Mutating a minibinder against a bacterial DUF3347 domain-containing protein

The target was a bacterial DUF3347 domain-containing protein: MKKNIADIDSALSHNEMARLTDIAANFERIGDAEKTQWLPYYYAAYCQVTLAFIKNAVAENDVVADKVDQLLARAEAIEKNNSEISLLKAMNTSLRLMVNPMQRWMEFGEKVRQYSQDAMNQDPANPRPYWFNGVSLKNTPEQFGGGCGTAKPQLDKALELFNSFKPASELHPNWGKQTCEKEAEGCK

The starting binder was an 86-residue minibinder: NLERRLRELIRRLAHATDEDEFNELLREFLRALEEADEEDEEEEEEDDDDDRRFRDDRNASRLIYYGALRFIAQQVQLRVFFMRRR

The two are predicted to dock like this:
């Protein structure tokens, strides 16, 4: 597990997208073998979501999102009310929305909002849902309640929580702090 | 014509590949919205009651573009985040 998680960062830093696909498949195989651990399924889904956002082949997003739903359902069957799983569900719903934003934004936008709220309710100390909301607001036009004036409080809350968050283990998700610092600096 | 341009700009925004391209397209889209608002103000000055109903339907249609833009902006920022992890 620890080596496979480090391989995600290695593949991303070297732009090795095919390797990230293999890493995702390996996590799923670990989850199937262990059966009692939610983290392998979480990281398999995280790899698939990451690939979809980087690739930006939006016509393929429903196929990827179907796979991610299956992985996250298996993770959730092991550990219910999990903040990290709910946040990935929000990101996966955003992938589906982008297939046809003009037709899908009303229904899927509400689902994104609900999953993000679930993540905050499930673990108020988790910084990542606040980061997620903050980056979303930063580029939202002011007429929809966005912009830096609205985004900065969310990003600052995320930074406060990043500084105090104590992961349950060294395998727990710990990504997002550096990017959150950069986005908050962009809203000065 | 202007509504077709807004719809086209939404499609281009959804396929933006980097932050500079996104910001340029966003600026173009916001400018096109300002042009649409200016046209509505000119029509309003010449309106009768029937034209007022037609204008309200156009405004409701434009809210759909604004809603879609909100989530396109979110998507691009998530993509920038994942690209920066590279």
């Amino acid at each position: 597990m620890k080596k496979n998680i480090a391989d995600i960062d290695s593949a991303l830093s070297h732009n090795e997208m095919a390797r990230l696909t293999d890493i995702a498949a390996n996590f799923e195989r670990i989850g199937d073998a262990e059966k009692t651990q939610w983290l392998p399924y979480y990281y398999a889904a995280y790899c698939q979501v990451t690939l979809a956002f980087i690739k930006n082949a939006v016509a393929e997003n429903d196929v990827v999102a179907d796979k991610v739903d299956q992985l996250l359902a298996r993770a959730e069957a092991i550990e219910k009310n999990n903040s990290e799983i709910s946040l990935l569900k929000a990101m996966n719903t955003s992938l589906r929305l982008m297939v046809n934003p003009m037709q899908r934004w009303m229904e899927f936008g509400e689902k994104v909002r609900q999953y993000s709220q679930d993540a905050m309710n499930q673990d108020p100390a988790n910084p990542r849902p606040y980061w997620f909301n903050g980056v979303s607001l930063k580029n939202t036009p002011e007429q929809f309640g966005g912009g830096c004036g609205t985004a900065k409080p969310q990003l600052d809350k995320a930074l406060e929580l990043f500084n105090s968050f104590k992961p349950a283990s060294e395998l727990h998700p710990n990504w997002g702090k550096q990017t959150c610092e950069k986005e908050a600096e962009g809203c000065k | 014509n202007l509504e077709r341009r807004l719809r086209e700009l939404i499609r281009r925004l959804a396929h933006a590949t980097d932050e500079d391209e996104f910001n340029e397209l966003l600026r173009e889209f916001l400018r096109a919205l300002e042009e649409a608002d200016e046209e509505d103000e000119e029509e309003e000055e010449e309106d009768d009651d029937d034209d007022r109903r037609f204008r309200d339907d156009r405004n409701a249609s434009r809210l759909i573009y604004y809603g879609a833009l909100r989530f396109i902006a979110q998507q691009v920022q998530l993509r920038v985040f994942f690209m920066r992890r590279r």

Nothing here was measured; every structure and every effect on binding is a prediction.

In round 1, R79Y and R84Q made the starting design a poorer predicted binder. On the binder's third helix, R79 had hydrogen-bonded to the backbone of target F53 and lain against F53 and N56, while R84 had formed a salt bridge with target E183. Both charges went together and the mutant could not be placed reliably, so neither change could be blamed alone.

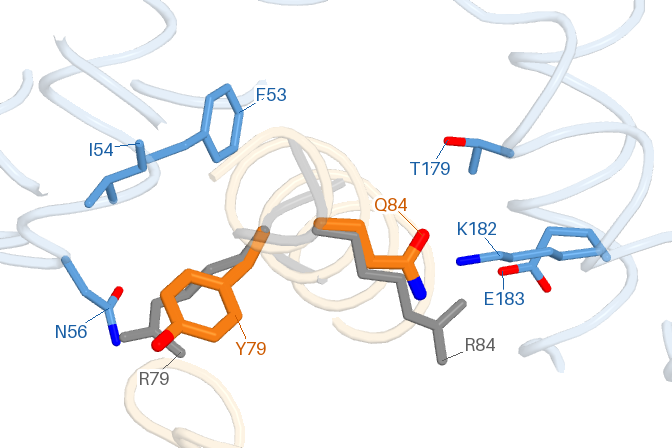
R79Y and R84Q, with old side chains gray, new ones orange, and target residues including F53, N56, K182 and E183 blue. Here and below, any dashes link polar atoms that lie close in one sampled model; only those that persist from model to model count as bonds in the text.

Round 2 tried R79L alone, and interaction with the target was predicted to be disfavoured. No dependable pose emerged. A leucine side chain cannot donate a hydrogen bond to the target's F53 backbone, and neither leucine nor tyrosine has arginine's long, flexible reach, which probably mattered here.

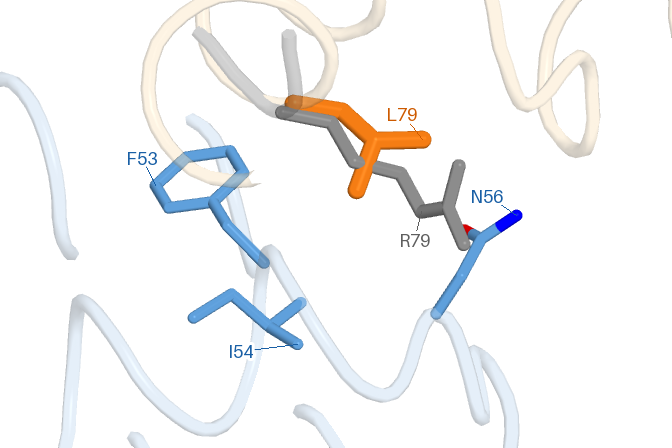
R79L beside target F53, I54 and N56.

The F71Y, Q74M and F82L form in round 3 was predicted to grip less tightly. Binder F71 had rested on target L97, W105 and G109, Q74 had hydrogen-bonded to target S136, and F82 had sat among target Y46, T50, F53 and I54. Methionine gives up glutamine's polar amide, but with three mutations and an uncertain complex, that was only one possible cause.

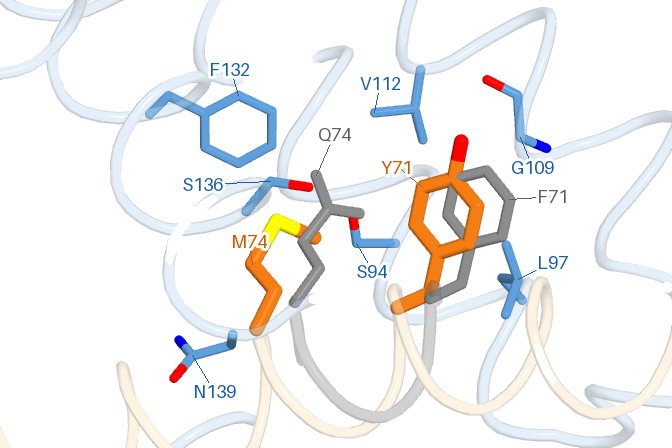
F71Y and Q74M with target residues including L97, G109, F132 and S136.

Once F82L and M83L were introduced in round 4, the design became a weaker predicted binder. Both binder positions had touched target I54 from near the end of the third helix. The replacements stayed hydrophobic, suggesting a problem of shape, though there was no trustworthy pose to check.

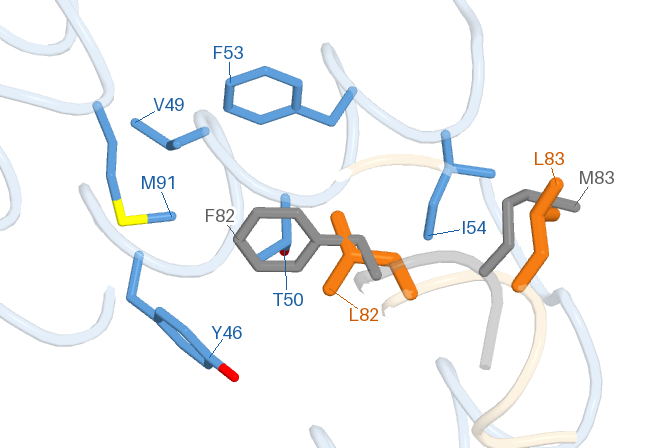
F82L and M83L near target Y46, T50, F53 and I54.

In round 5, A16P and R70M produced a computed loss in binding. Binder A16 lay in a loop with no lasting target contact, and R70, on the third helix, had leaned on target T140. Proline might have strained the loop, or the arginine might have been missed; the unresolved complex did not say which.

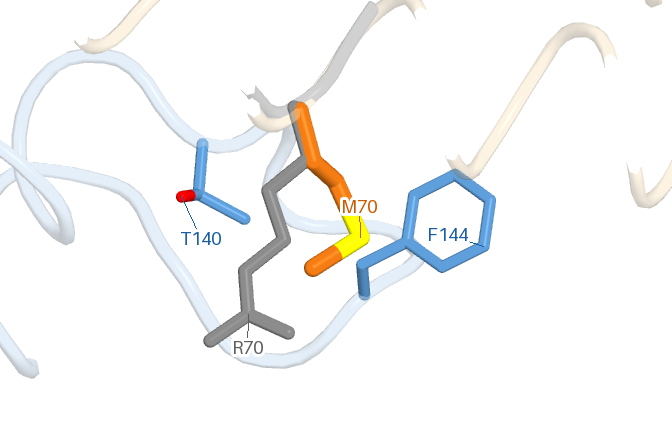
R70M beside target T140 and F144.

R85Q, in round 6, shifted predicted binding favourably and became the incumbent. At the end of the third helix, arginine had made a salt bridge to target D9, a hydrogen bond to Y46 and a contact with L12, whereas glutamine only grazed target Y46, W175 and T179. Those losses hardly explain a gain. Elsewhere, however, binder I10 reached target M102 and binder F81 reached target G176, so the smaller residue may have let the binder settle differently.

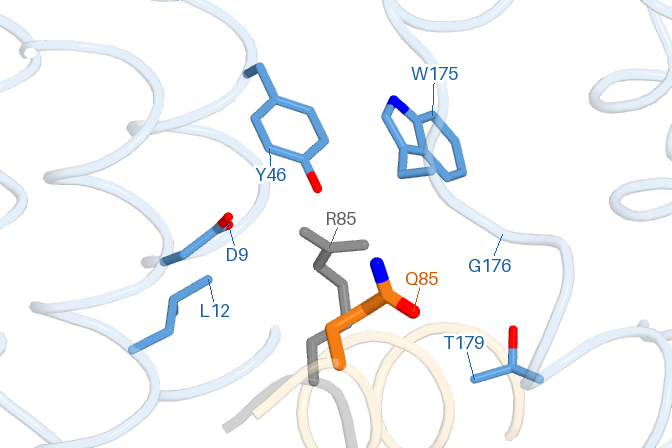
R85Q with target D9, L12, Y46, W175, G176 and T179.

Relative to that incumbent, L30K and I72M made a far poorer predicted binder in round 7. L30, on the second helix, had only brushed target Q143, while I72, on the third, had fitted against target M98 and P101. The mutant had no clear binding mode. Losing a compact, branched side chain on that nonpolar patch could have hurt, as could the new charge.

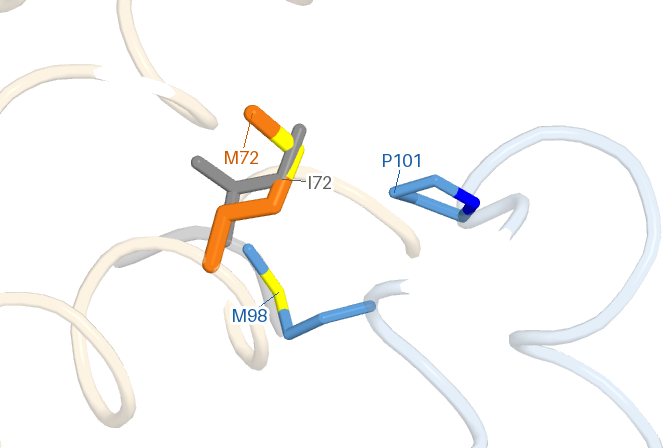
I72M beside target M98 and P101.

With A14V, F71H and Q77N in round 8, the modelled interaction was favoured, and all three were kept. On the first helix, A14 had skimmed target N56 and M98; valine packed against V58 and M98, and its backbone hydrogen-bonded to N56. Binder H71 retained the phenylalanine's neighbours, target L97, W105 and G109. Binder N77 stayed against target V135 and N139 and added hydrogen bonds to N139 and the V135 backbone. Either the fuller packing or the shorter amide could account for the gain.

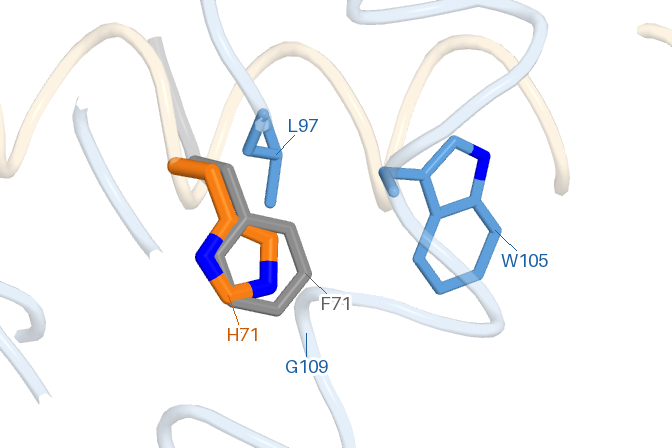
F71H with target L97, W105 and G109.

The L78E form in round 9 was predicted to grip far less tightly. Binder L78 had nestled against target F53, W131 and F132 from the third helix. A carboxylate is costly to strip of water and bury among aromatic rings, a likely reason why no convincing complex was found.

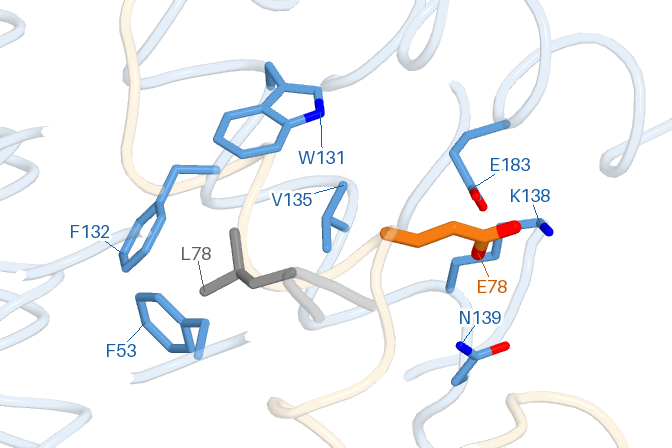
L78E laid onto the earlier design's pose, with target residues including F53, W131 and F132.

With R86L in round 10, the design became neither tighter nor weaker in prediction, and the incumbent stayed. The binder's terminal arginine had lain on target L12, S13 and N15, while leucine scarcely reached S13. Binder L78 picked up target V135. Either the changes offset each other or the terminal contacts were worth little.

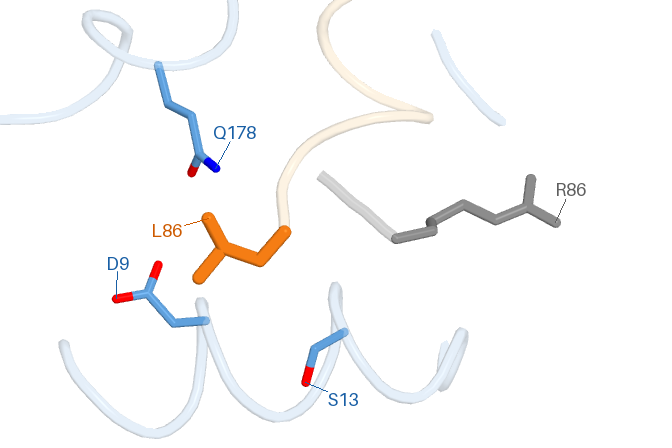
R86L, with the old binder laid onto the new pose, near target D9, S13 and Q178.

Introduced in round 11, N77V produced a large loss in predicted binding and left the pose in doubt. Valine's side chain cannot make the asparagine's hydrogen bonds to target N139 and the V135 backbone. Its branching also suits helices poorly, but the missing polar group seemed the simpler explanation.

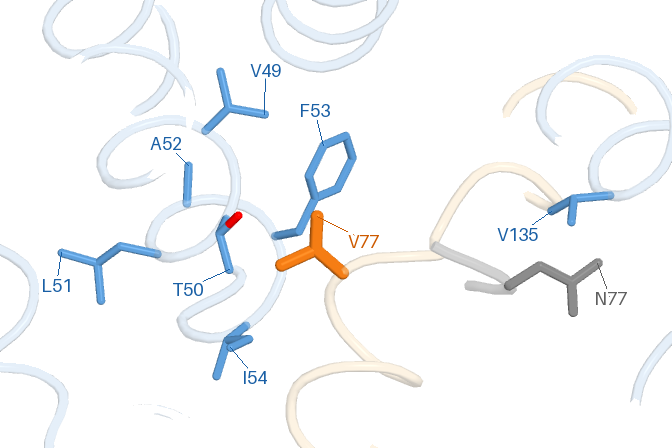
N77V laid onto the earlier design's pose, with target residues including F53, I54 and V135.

Y66R and Q75E, both on the third helix, shifted computed binding very unfavourably in round 12. Binder R66 still lay on target F144, and E75 kept the hydrogen bond to target S94 and the packing with M98 but lost F53. Binder R79 and F82 even gained contacts, with target N56 and W131 respectively. The contacts thus explained little of so large a drop; a charge beside a nonpolar surface, at either position, may have been the cost.

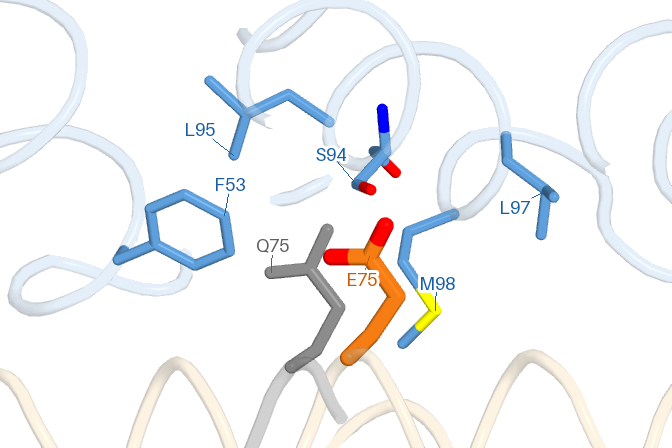
Q75E among target F53, S94, L95, L97 and M98.

In round 13, N77F made a far poorer predicted binder than the incumbent, with no reliable placement. A bulky ring replaced the amide that had hydrogen-bonded to target V135 and N139. Since small and large hydrophobic residues had now both fared badly, this position appeared to need polarity.

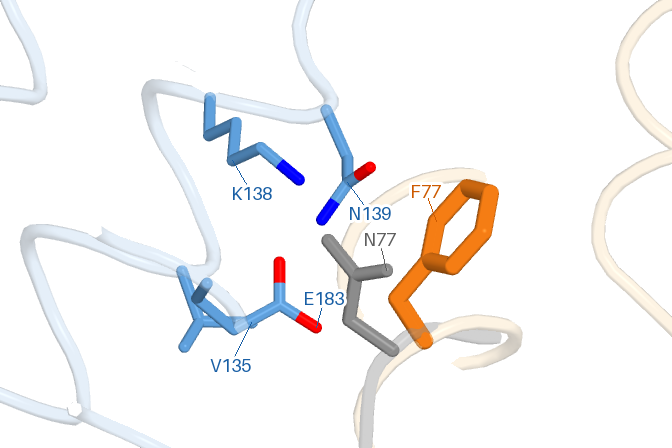
N77F with target V135, K138, N139 and E183.

Under T17Q in round 14, the interaction was predicted to be favoured, and the mutation was carried forward. Neither residue at this binder loop position touched the target consistently, so the contacts did not explain the gain. Binder N77 lost its hydrogen bond to the target's V135 backbone, suggesting that this particular bond was dispensable.

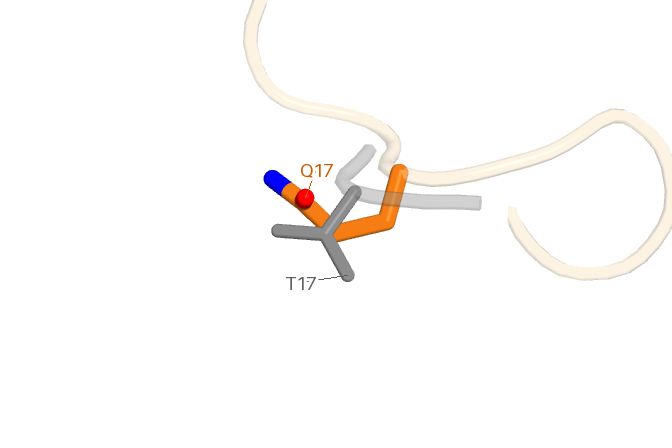
T17Q, with no target residue close enough to be drawn.

The L78Y form in round 15 had a much weaker predicted grip. Tyrosine kept the leucine's contacts with target F53 and F132, added V135 and S136, and hydrogen-bonded to the F132 backbone. Elsewhere, binder N77 regained its bond to target V135 and binder F82 reached target W131 and W175, while binder H71 left target G109. The added contacts did not mean a better fit: perhaps the ring crowded the site, or its hydroxyl was costly to bury.

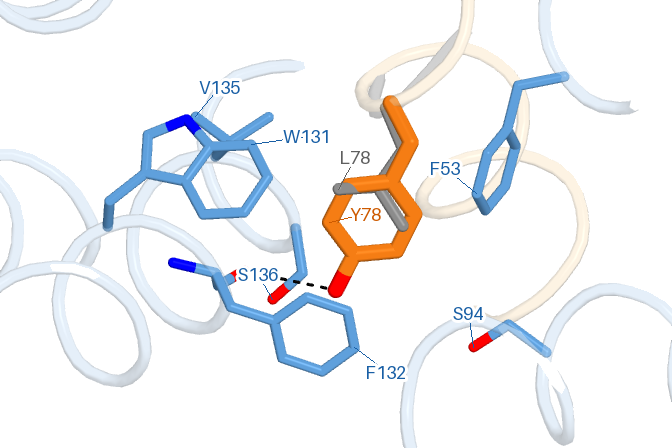
L78Y among target residues including F53, F132, V135 and S136.

Once R7M, I64S and Q75T were introduced in round 16, the design became a tighter predicted binder and the new incumbent. On the first helix, R7 had made no stable contact, but methionine packed against target M102. Binder S64 gave up the isoleucine's contact with that same residue while keeping its backbone hydrogen bond to target W105. Binder T75 sat against target S94 and M98 without the glutamine's hydrogen bond. Binder H15 also met target V58, though V14 lost its bond to target N56. The new methionine packing plausibly helped, but was never tested alone.

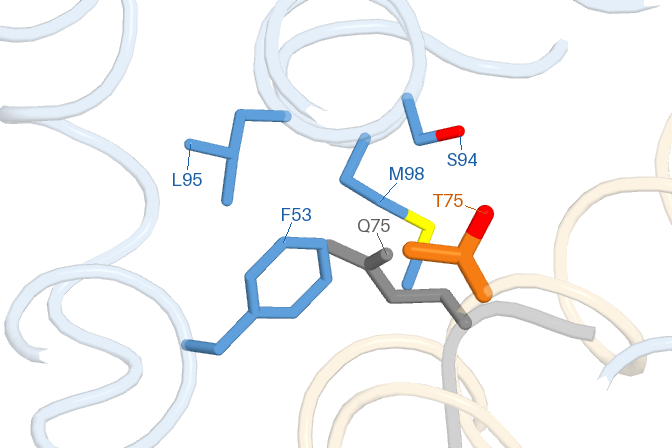
Q75T with target F53, S94, L95 and M98.

In round 17, R70F and M83L produced no net change in predicted binding and were not kept. Binder F70 added target T140 to the arginine's contact with F144, and L83 lay on target I54 as methionine had. Binder V14 and R79 gained hydrogen bonds to target N56 and the I54 backbone respectively, without evident benefit. Both mutated sites looked tolerant, unless opposing effects cancelled.

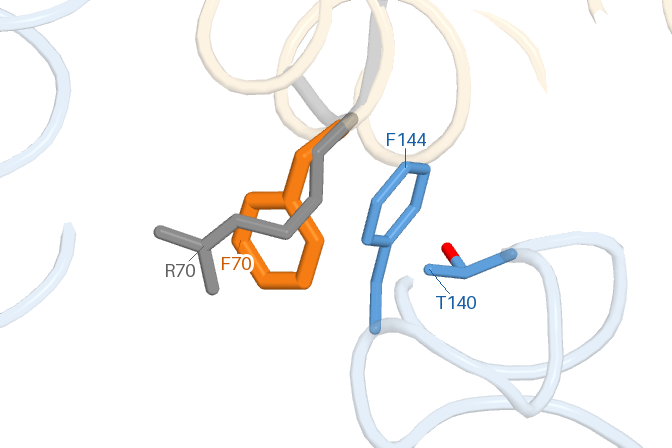
R70F beside target T140 and F144.

L69G and F82L, placed in the incumbent in round 18, shifted predicted binding favourably and were retained. Both trimmed the third helix: G69 hardly reached target F144, where leucine had packed, and L82 kept target F53 but lost T50 and M91. Meanwhile binder V14, A16 and Q17 gained hydrogen bonds with target N56, as binder E19 and S64 lost theirs to target N139 and W105. Less bulk may have let the binder tilt toward N56. F82L had appeared in two losing combinations, so it could not be called helpful in itself.

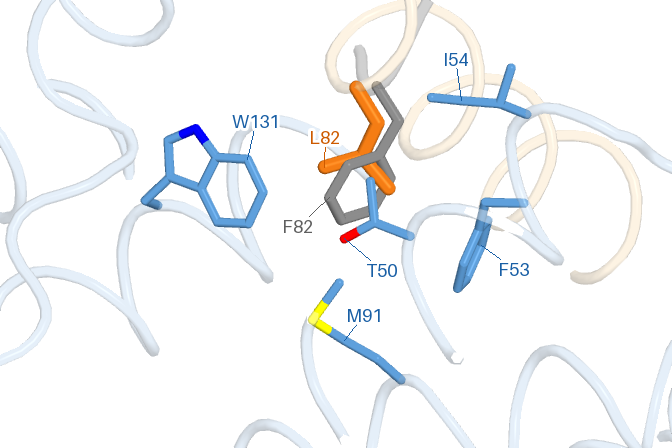
F82L among target T50, F53, I54, M91 and W131.

That design was the best overall, with far better predicted binding than the start and a confidently modelled interface. It carried R7M, A14V, T17Q, I64S, L69G, F71H, Q75T, Q77N, F82L and R85Q.

Its sequence was: NLERRLMELIRRLVHAQDEDEFNELLREFLRALEEADEEDEEEEEEDDDDDRRFRDDRNASRLSYYGAGRHIAQTVNLRVFLMRQR

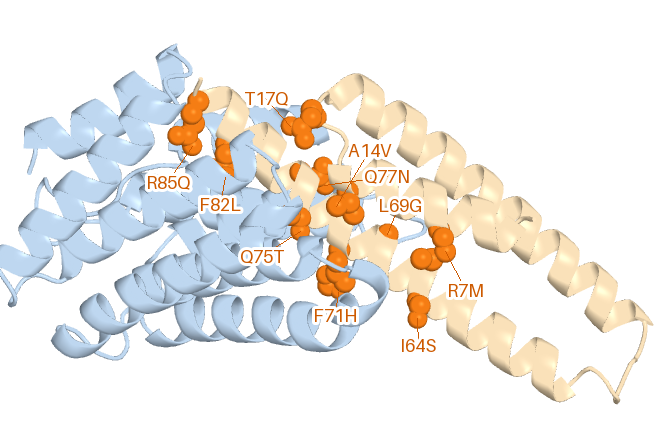
The whole final complex, with the target pale blue, the binder pale orange, and side chains that differ from the start as orange spheres.

The predictions favoured a binder whose third helix carried the interface. They preferred a medium-sized aliphatic residue, L78, against target F53, W131 and F132, and a small polar amide, N77, which ended up hydrogen-bonded to target T140 and the S136 backbone. They also favoured arginine at binder position 79, reaching the backbone of target F53 and I54. Less directly, combined mutations supported compact, uncharged I72 and T75 against target M98, hydrophobic first-helix residues M7 and V14 on the target patch of V58, M98 and M102, and a loop able to hydrogen-bond with target N56.

The substitutions to avoid, by these predictions, were an acid or a bulky aromatic at binder position 78, a hydrophobic residue at 77, leucine at 79, and possibly new charges beside nonpolar target surfaces. Binder positions 70, 83 and 86 seemed more forgiving, and glutamine was preferred at both 17 and 85, in the latter case even at the price of a salt bridge.